Side-chain replacements in a minibinder against ribosomal protein S7

The target was ribosomal protein S7 from Pelagomonadales.

Target sequence: MVTKVSNKKLLELLTLSLTKKGNKHVAELIVSDLFLVLRKQYKVFPYTTLHQAVDKVKPLTGFRNVKLRGSSYKIPFFLEEDQQLKMALSWLVSSAKKSKSKISTSLAKELIQASTGQGDLIKKRNEIHKYANQNKVFAHYRWF

Starting binder sequence: SKIDELKDKVDQFLEIIMFILYDIAEIRAKAKGLKDTKKEDKEILKLEKKMKKTLYKIVEEIVNQ

The two are predicted to dock like this:
């Protein structure tokens, strides 16, 4: 049974993803501004939106490069929930940083798109899962 | 955990209050012909922090009795 992730956990991971050089204070200000944008501009509940966006973006599998007999293979493996959340938030923050807009505004847009099942990150997640399914025979090698 | 579940419910309750407060601030700004609500937005955020801190503490105290 999948356990629902708490708001506290998501906020901690989001703040960590936004923290530069250990400056948590700046990251917390960005989160506050993000929530203000979501509440006032998009008229949505911030925690609900954050949960929905992360659930739709988070990948179930990651990949590890393994060398066998001189050849390199991308081997799929299942991610633990914490790793799934960290990866999803990292993708959302990185995508938001590519915009010239203020990070809080860009991230709000990314969260809204992802929460409705739209955007490049959903496509990226789907491609990862497609590749993992096509290559699941190699999953045995992650034990090495 | 049970504490985290209760804190999530506090968050949900506070979100509803925050929407009401931001709506009131916008209505008041319109009535006064103000350009924006930046000053009131800051006061509302301070109030949210206080309420959240207080409610979280009460939840922790009740659960740990």
């Amino acid at each position: 049974m999948v356990t629902k992730v708490s708001n506290k956990k998501l906020l901690e991971l989001l703040t960590l993803s936004l923290t530069k050089k250990g400056n948590k204070h700046v990251a917390e200000l960005i989160v506050s501004d993000l929530f203000l944008v979501l509440r006032k501009q998009y008229k949505v509940f911030p925690y609900t939106t954050l949960h929905q966006a992360v659930d739709k973006v988070k990948p179930l599998t990651g990949f590890r490069n393994v060398k066998l007999r001189g050849s390199s293979y991308k081997i799929p493996f299942f991610l633990e929930e914490d790793q799934q959340l960290k990866m999803a938030l990292s993708w959302l923050v990185s995508s938001a940083k590519k915009s010239k807009s203020k990070i809080s505004t860009s991230l709000a847009k990314e969260l809204i798109q992802a929460s409705t099942g739209q955007g490049d990150l959903i496509k990226k997640r789907n491609e990862i899962h497609k590749y993992a399914n096509q290559n699941k025979v190699f999953a045995h090698y992650r034990w090495f | 955990s049970k504490i985290d579940e209760l804190k999530d419910k506090v968050d949900q309750f506070l979100e509803i209050i925050m929407f009401i407060l931001y709506d009131i601030a916008e209505i008041r700004a319109k009535a006064k012909g103000l350009k924006d609500t930046k000053k009131e937005d800051k006061e509302i955020l301070k109030l949210e922090k206080k309420m959240k801190k207080t409610l979280y503490k009460i939840v922790e105290e009740i659960v740990n009795q």

All structures and binding outcomes here were predicted by computer, not measured.

The first design, with phenylalanine in place of Tyr22 and arginine in place of Asp23 in the binder's first helix, showed a large predicted loss in affinity. Tyr22 had rested against target Leu36, Arg39 and Lys40, while Asp23 grazed target Lys43. The variant could not be placed reliably, leaving the cause unclear, and the starting binder remained the parent.

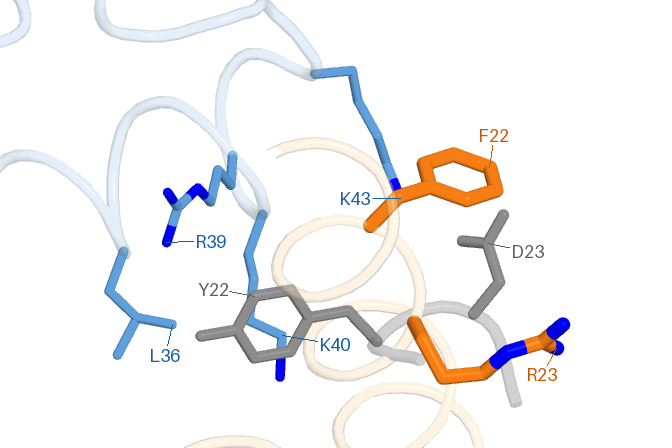
Phenylalanine in place of Tyr22 and arginine in place of Asp23, overlaid on the parent's pose by target Leu36, Arg39, Lys40 and Lys43, with old side chains gray, new ones orange and target residues blue. The close-ups each come from a single predicted structure, whose polar contacts are dashed; the discussion ignores those that don't recur across predictions.

With glutamate in place of Ile16 and histidine in place of Asp41, the modelled interface was less stable. Glu16 packed against target Phe45, which Ile16 had only brushed. In the second helix, His41 kept contact with target Lys40 but lacked the aspartate's salt bridge. Binder Tyr22 and Thr37 also lost hold of that lysine, a possible reason for the decline. The parent was retained.

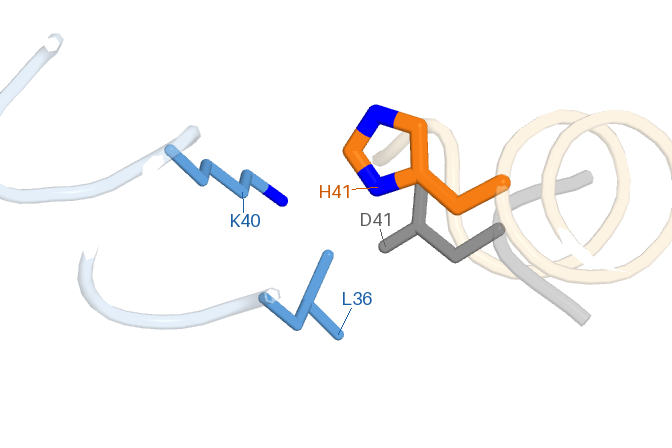
Histidine in place of Asp41, with target Leu36 and Lys40.

Introduced into the second helix, glutamate in place of Lys38 was predicted to be neutral for binding. Neither side chain touched the target consistently, and the charge reversal was not kept.

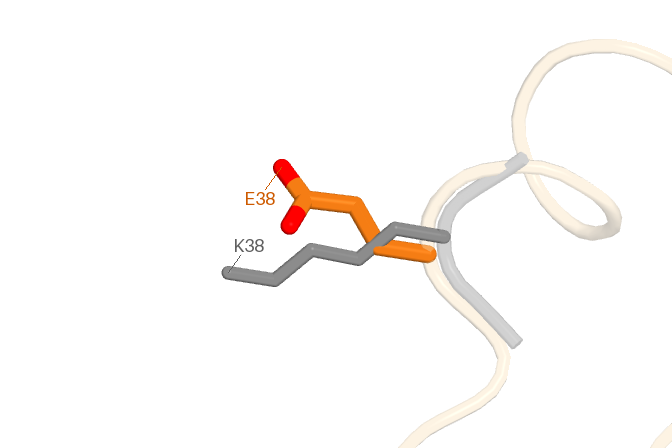
Glutamate in place of Lys38, with no target residue close enough to draw.

Phenylalanine in place of Tyr22, tested alone, gave a predicted gain in affinity and became the parent. The ring still lay against target Leu36, Arg39 and Lys40. Since the partners were unchanged, the leucine and the hydrocarbon stems of the basic residues may simply have suited a ring without a hydroxyl.

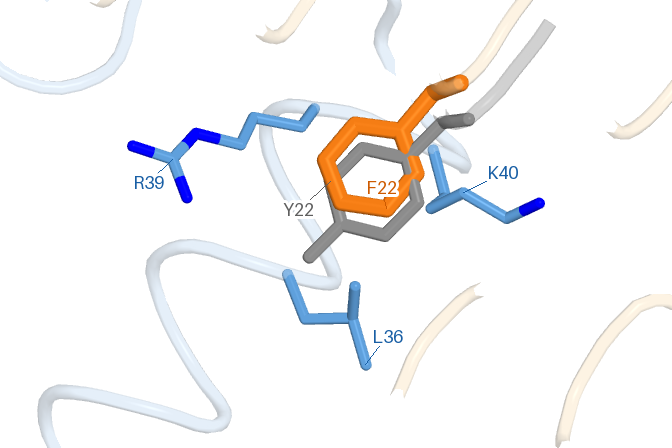
Phenylalanine in place of Tyr22, with target Leu36, Arg39 and Lys40.

After glutamine was put in place of Glu26 in the first helix, the computed interface was about as stable as before. The salt bridge to target Lys43 gave way to a glancing contact with target Lys40, and binder Glu15 and Phe22 lost packing against target Tyr47 and Lys40, respectively. The bridge thus appeared dispensable here, but the parent was unchanged.

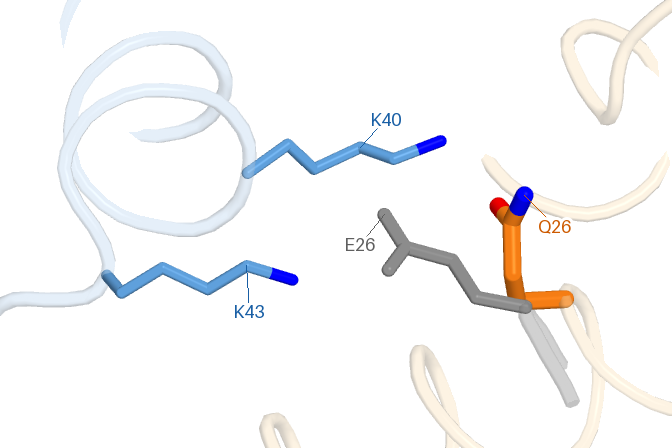
Glutamine in place of Glu26, with target Lys40 and Lys43.

Isoleucine in place of Leu34, in the binder's loop, and glutamate in place of Thr54, in its second helix, were together neutral for predicted binding. Neither position engaged the target, although binder Glu15 lost a salt bridge to target Arg39. Neither replacement was kept.

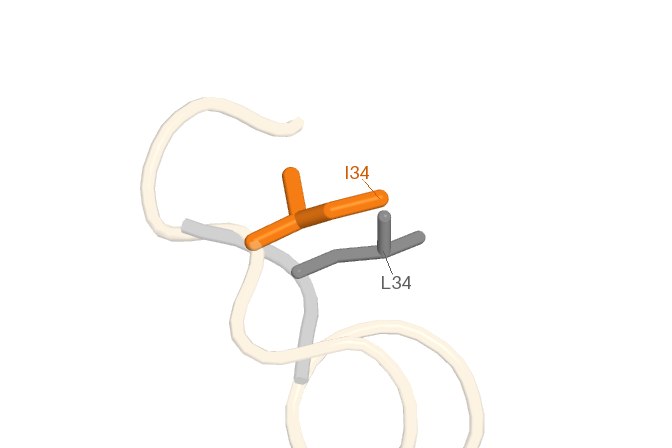
Isoleucine in place of Leu34, with no target residue in range.

A design with arginine in place of Asp23, tyrosine in place of Asp41 and arginine in place of Lys42 gained predicted affinity and became the parent. Arg23 exchanged a salt bridge with target Lys43 for packing against it, and reached far enough to hydrogen-bond to the target backbone at Arg39. Tyr41 lay against target Lys40 without the former salt bridge, while Arg42 made no steady contact. Binder Glu15 gained a hydrogen bond to target Thr48 and Ile16 packed against target Phe45, though the Glu15 bridge to target Arg39 and the Thr37 bond to target Lys40 were lost. No single replacement could be credited, but the first design's pairing of Phe22 and Arg23 was evidently tolerated in this setting.

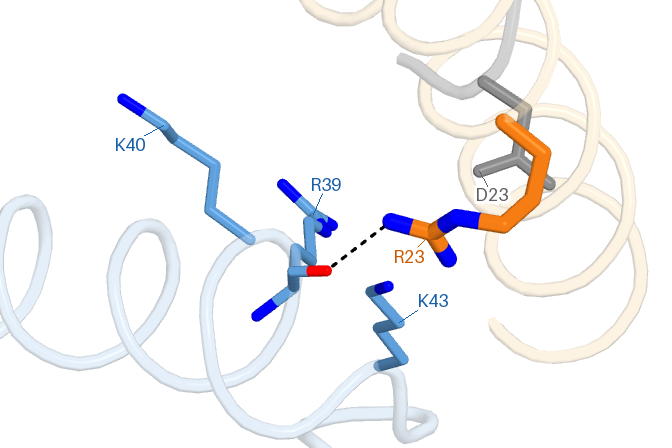
Arginine in place of Asp23, with target Arg39, Lys40 and Lys43.

With serine in place of Asp4, arginine in place of Glu26 and isoleucine in place of Glu48, the interface was predicted to be far less stable, and no dependable pose emerged. Asp4 had touched target Ser6, while Glu26 and the second helix's Glu48 had formed salt bridges with target Lys43 and Arg39. Removing both acids and adding a positive charge plausibly clashed with this basic surface. The parent stood.

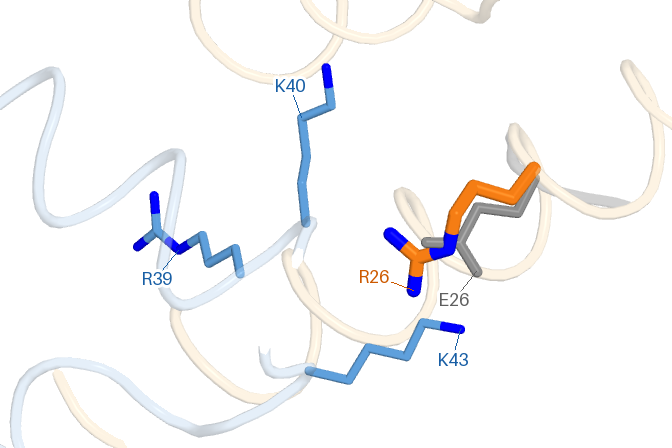
Arginine in place of Glu26, overlaid on the parent's pose by target Arg39, Lys40 and Lys43.

Aspartate in place of Glu15, aspartate in place of Glu26 and phenylalanine in place of Lys52 were a major setback for predicted binding and were discarded. From the first helix, Glu15 had packed along target Phe45, Pro46 and Tyr47 and hydrogen-bonded to Thr48 and the backbone of Tyr47 and Thr48. Shorter acids may not have reached these partners or target Lys43, and phenylalanine could not reproduce the hydrogen bond from Lys52 to target Tyr47. The variant's own pose was uncertain.

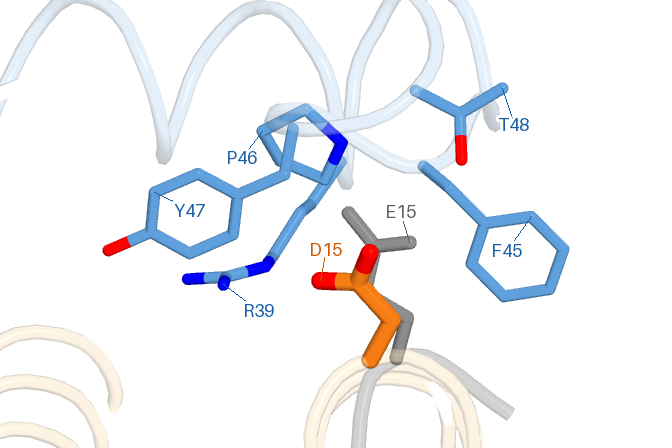
Aspartate in place of Glu15, with target Arg39, Phe45, Pro46, Tyr47 and Thr48.

Alanine in place of Asp8 and isoleucine in place of Phe19, both in the first helix, caused a large predicted loss in affinity and were dropped. Asp8 had touched target Ser6 and Asn7 and hydrogen-bonded to the latter's backbone, while Phe19 packed against target Lys43 and Phe45. No reliable complex was obtained, and losing either the polar anchor or the ring could have been responsible.

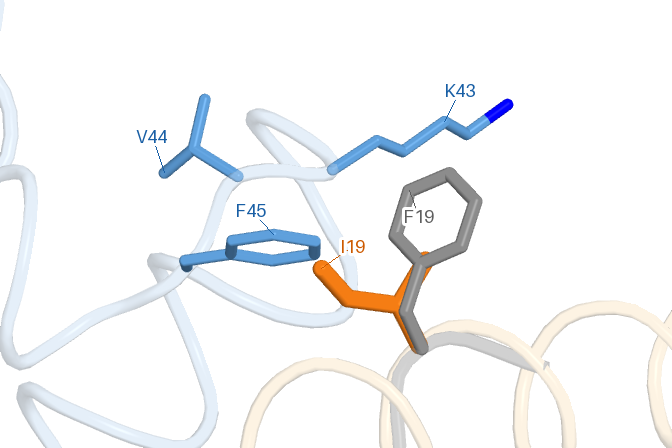
Isoleucine in place of Phe19, overlaid on the parent's pose by target Lys43, Val44 and Phe45.

The modelled interface with methionine in place of Phe19, methionine in place of Arg23 and alanine in place of Glu26 was far less stable. Met19 still packed against target Lys43 and Phe45 and added Val44. However, Met23 and Ala26 made no lasting contact, removing the backbone bond to target Arg39 and the bridge to Lys43, and binder Phe22 left target Lys40. Nonpolar packing apparently did not compensate, and the parent was retained.

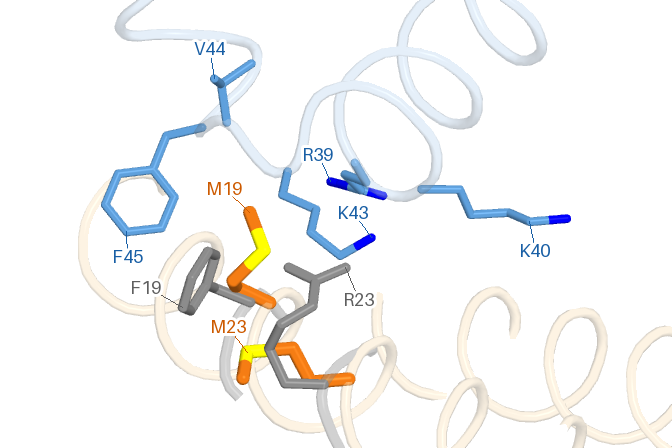
Methionine in place of both Phe19 and Arg23, with target Arg39, Lys40, Lys43, Val44 and Phe45.

Lysine in place of Arg28 was a neutral change for predicted binding and was not adopted. It conserved the charge at a first-helix position with no steady target contact.

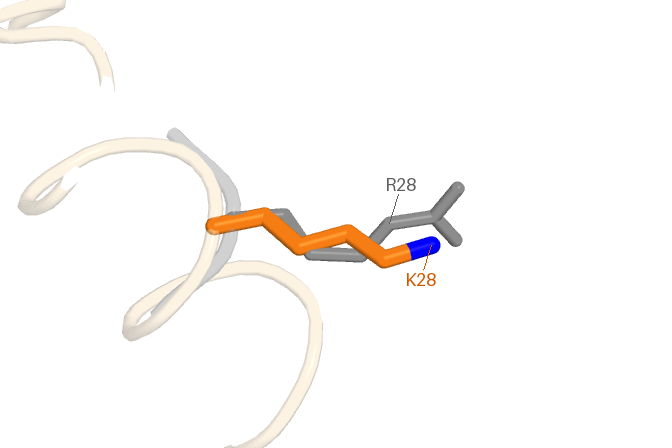
Lysine in place of Arg28, with no target residue nearby.

The design with tyrosine in place of Asp8 and aspartate in place of Tyr41 lost much predicted affinity, lacked a credible pose and was set aside. A bulky ring may have disrupted the backbone bond to target Asn7. Asp41, beside target Lys40, had served in earlier parents, but those lacked Arg23.

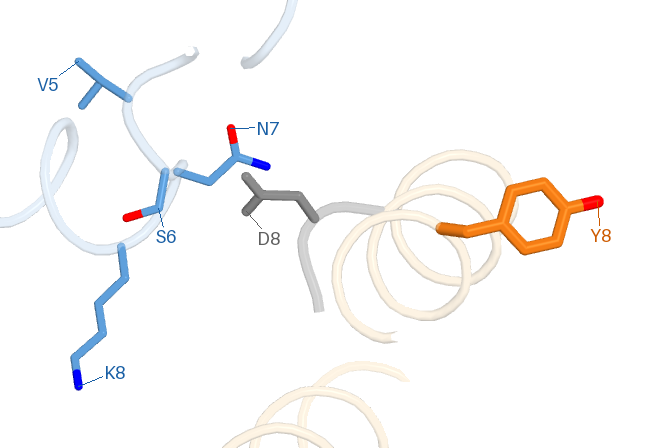
Tyrosine in place of Asp8, overlaid on the parent's pose by target Val5, Ser6, Asn7 and Lys8.

With tyrosine in place of Phe19, aspartate in place of Tyr41 and lysine in place of Glu43, the predicted interface was much less stable, and the parent stayed. Binder Glu43 had not engaged the target, whereas Tyr19 brought a hydroxyl to a site that packed against target Lys43 and Phase-neighbouring Phe45. Like the two earlier designs combining Arg23 with Asp41, this one could not be placed reliably, suggesting that Arg23 depended on the residue at position 41.

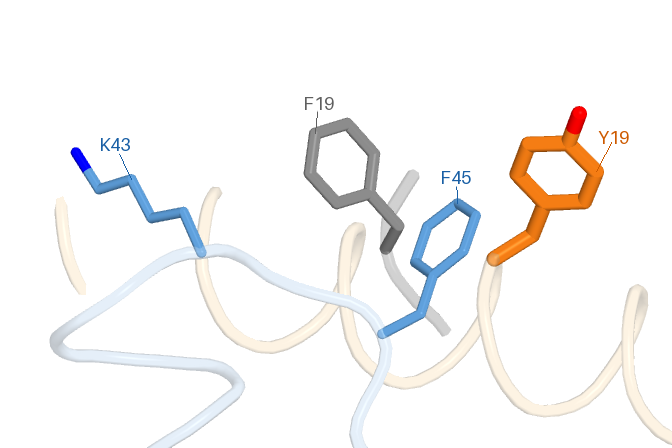
Tyrosine in place of Phe19, overlaid on the parent's pose by target Lys43 and Phe45.

Valine in place of Phe19 and aspartate in place of Arg23 were a severe setback for predicted binding and were not kept. The pose was uncertain, but valine probably could not span target Lys43 and Phe45, and aspartate could not donate arginine's hydrogen bond to the target backbone.

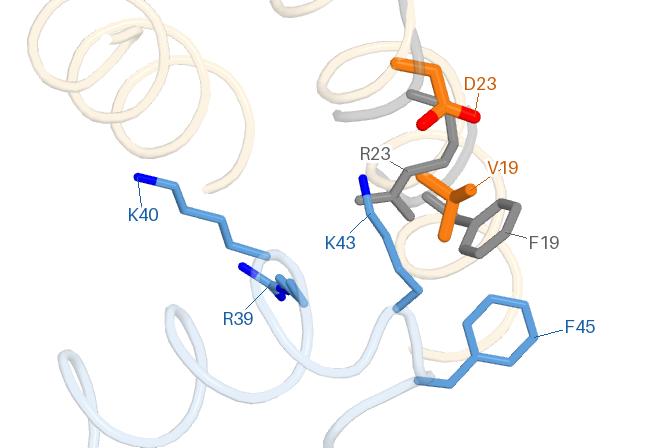
Valine in place of Phe19 and aspartate in place of Arg23, overlaid on the parent's pose by target Arg39, Lys40, Lys43 and Phe45.

Glutamate in place of both Lys38 and Leu45 gave a predicted gain in affinity, and this design became the parent. Lys38 had made no steady contact and Leu45 had only skimmed target Leu36 and Arg39, but both glutamates packed against Leu36. Binder Arg42 gained a salt bridge to target Asp33, perhaps offsetting the like charge of nearby Glu38, while Glu15 lost contact with target Pro46. Glu38 alone had been neutral in the starting binder, so the gain may have required Glu45 or the intervening replacements.

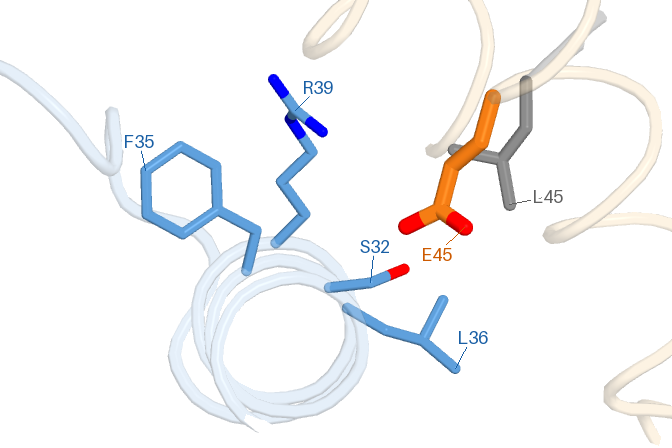
Glutamate in place of Leu45, with target Ser32, Phe35, Leu36 and Arg39.

After proline was put in place of Asp11, the computed interface was far less stable, and the parent was retained. Asp11 had hydrogen-bonded to target Asn7 and packed against Tyr47, whereas Pro11 scarcely reached Asn7. Binder Asp4, Asp8 and Lys52 also lost contacts with target Ser6, Asn7 and Tyr47, respectively, consistent with proline distorting the first helix.

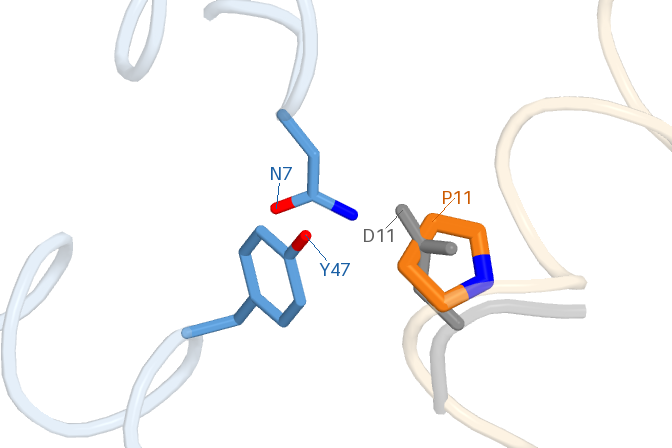
Proline in place of Asp11, with target Asn7 and Tyr47.

The best design carried Phe22, Arg23, Glu38, Tyr41, Arg42 and Glu45. Its interface was modelled with confidence, and its predicted binding far exceeded that of the starting binder.

Final binder sequence: SKIDELKDKVDQFLEIIMFILFRIAEIRAKAKGLKDTEKEYREIEKLEKKMKKTLYKIVEEIVNQ

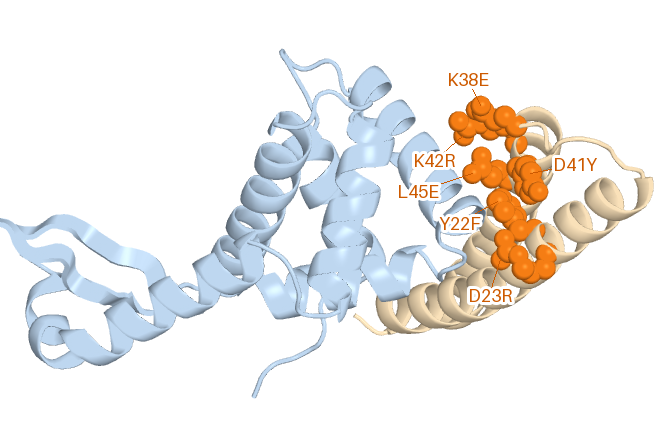
The final complex, with the target pale blue, the binder pale orange and side chains differing from the start as orange spheres.

Overall, the predictions favored an unbroken first helix with Asp8 and Asp11 bonding to target Asn7, a long acid at position 15 reaching target Tyr47 and Thr48, and phenylalanines at 19 and 22 against target Phe45, Leu36 and neighboring basic side chains. Arg23, bonded to the target backbone, was favored in company with Tyr41. In the second helix, the preferred set placed Glu38 and Glu45 on target Leu36, Arg42 at target Asp33, Glu48 at target Arg39 and Lys52 at target Tyr47. The predictions disfavored proline at position 11 and every design that replaced Asp8, Glu15 or Phe19 or removed both acids at 26 and 48, although these latter changes were tested only alongside others.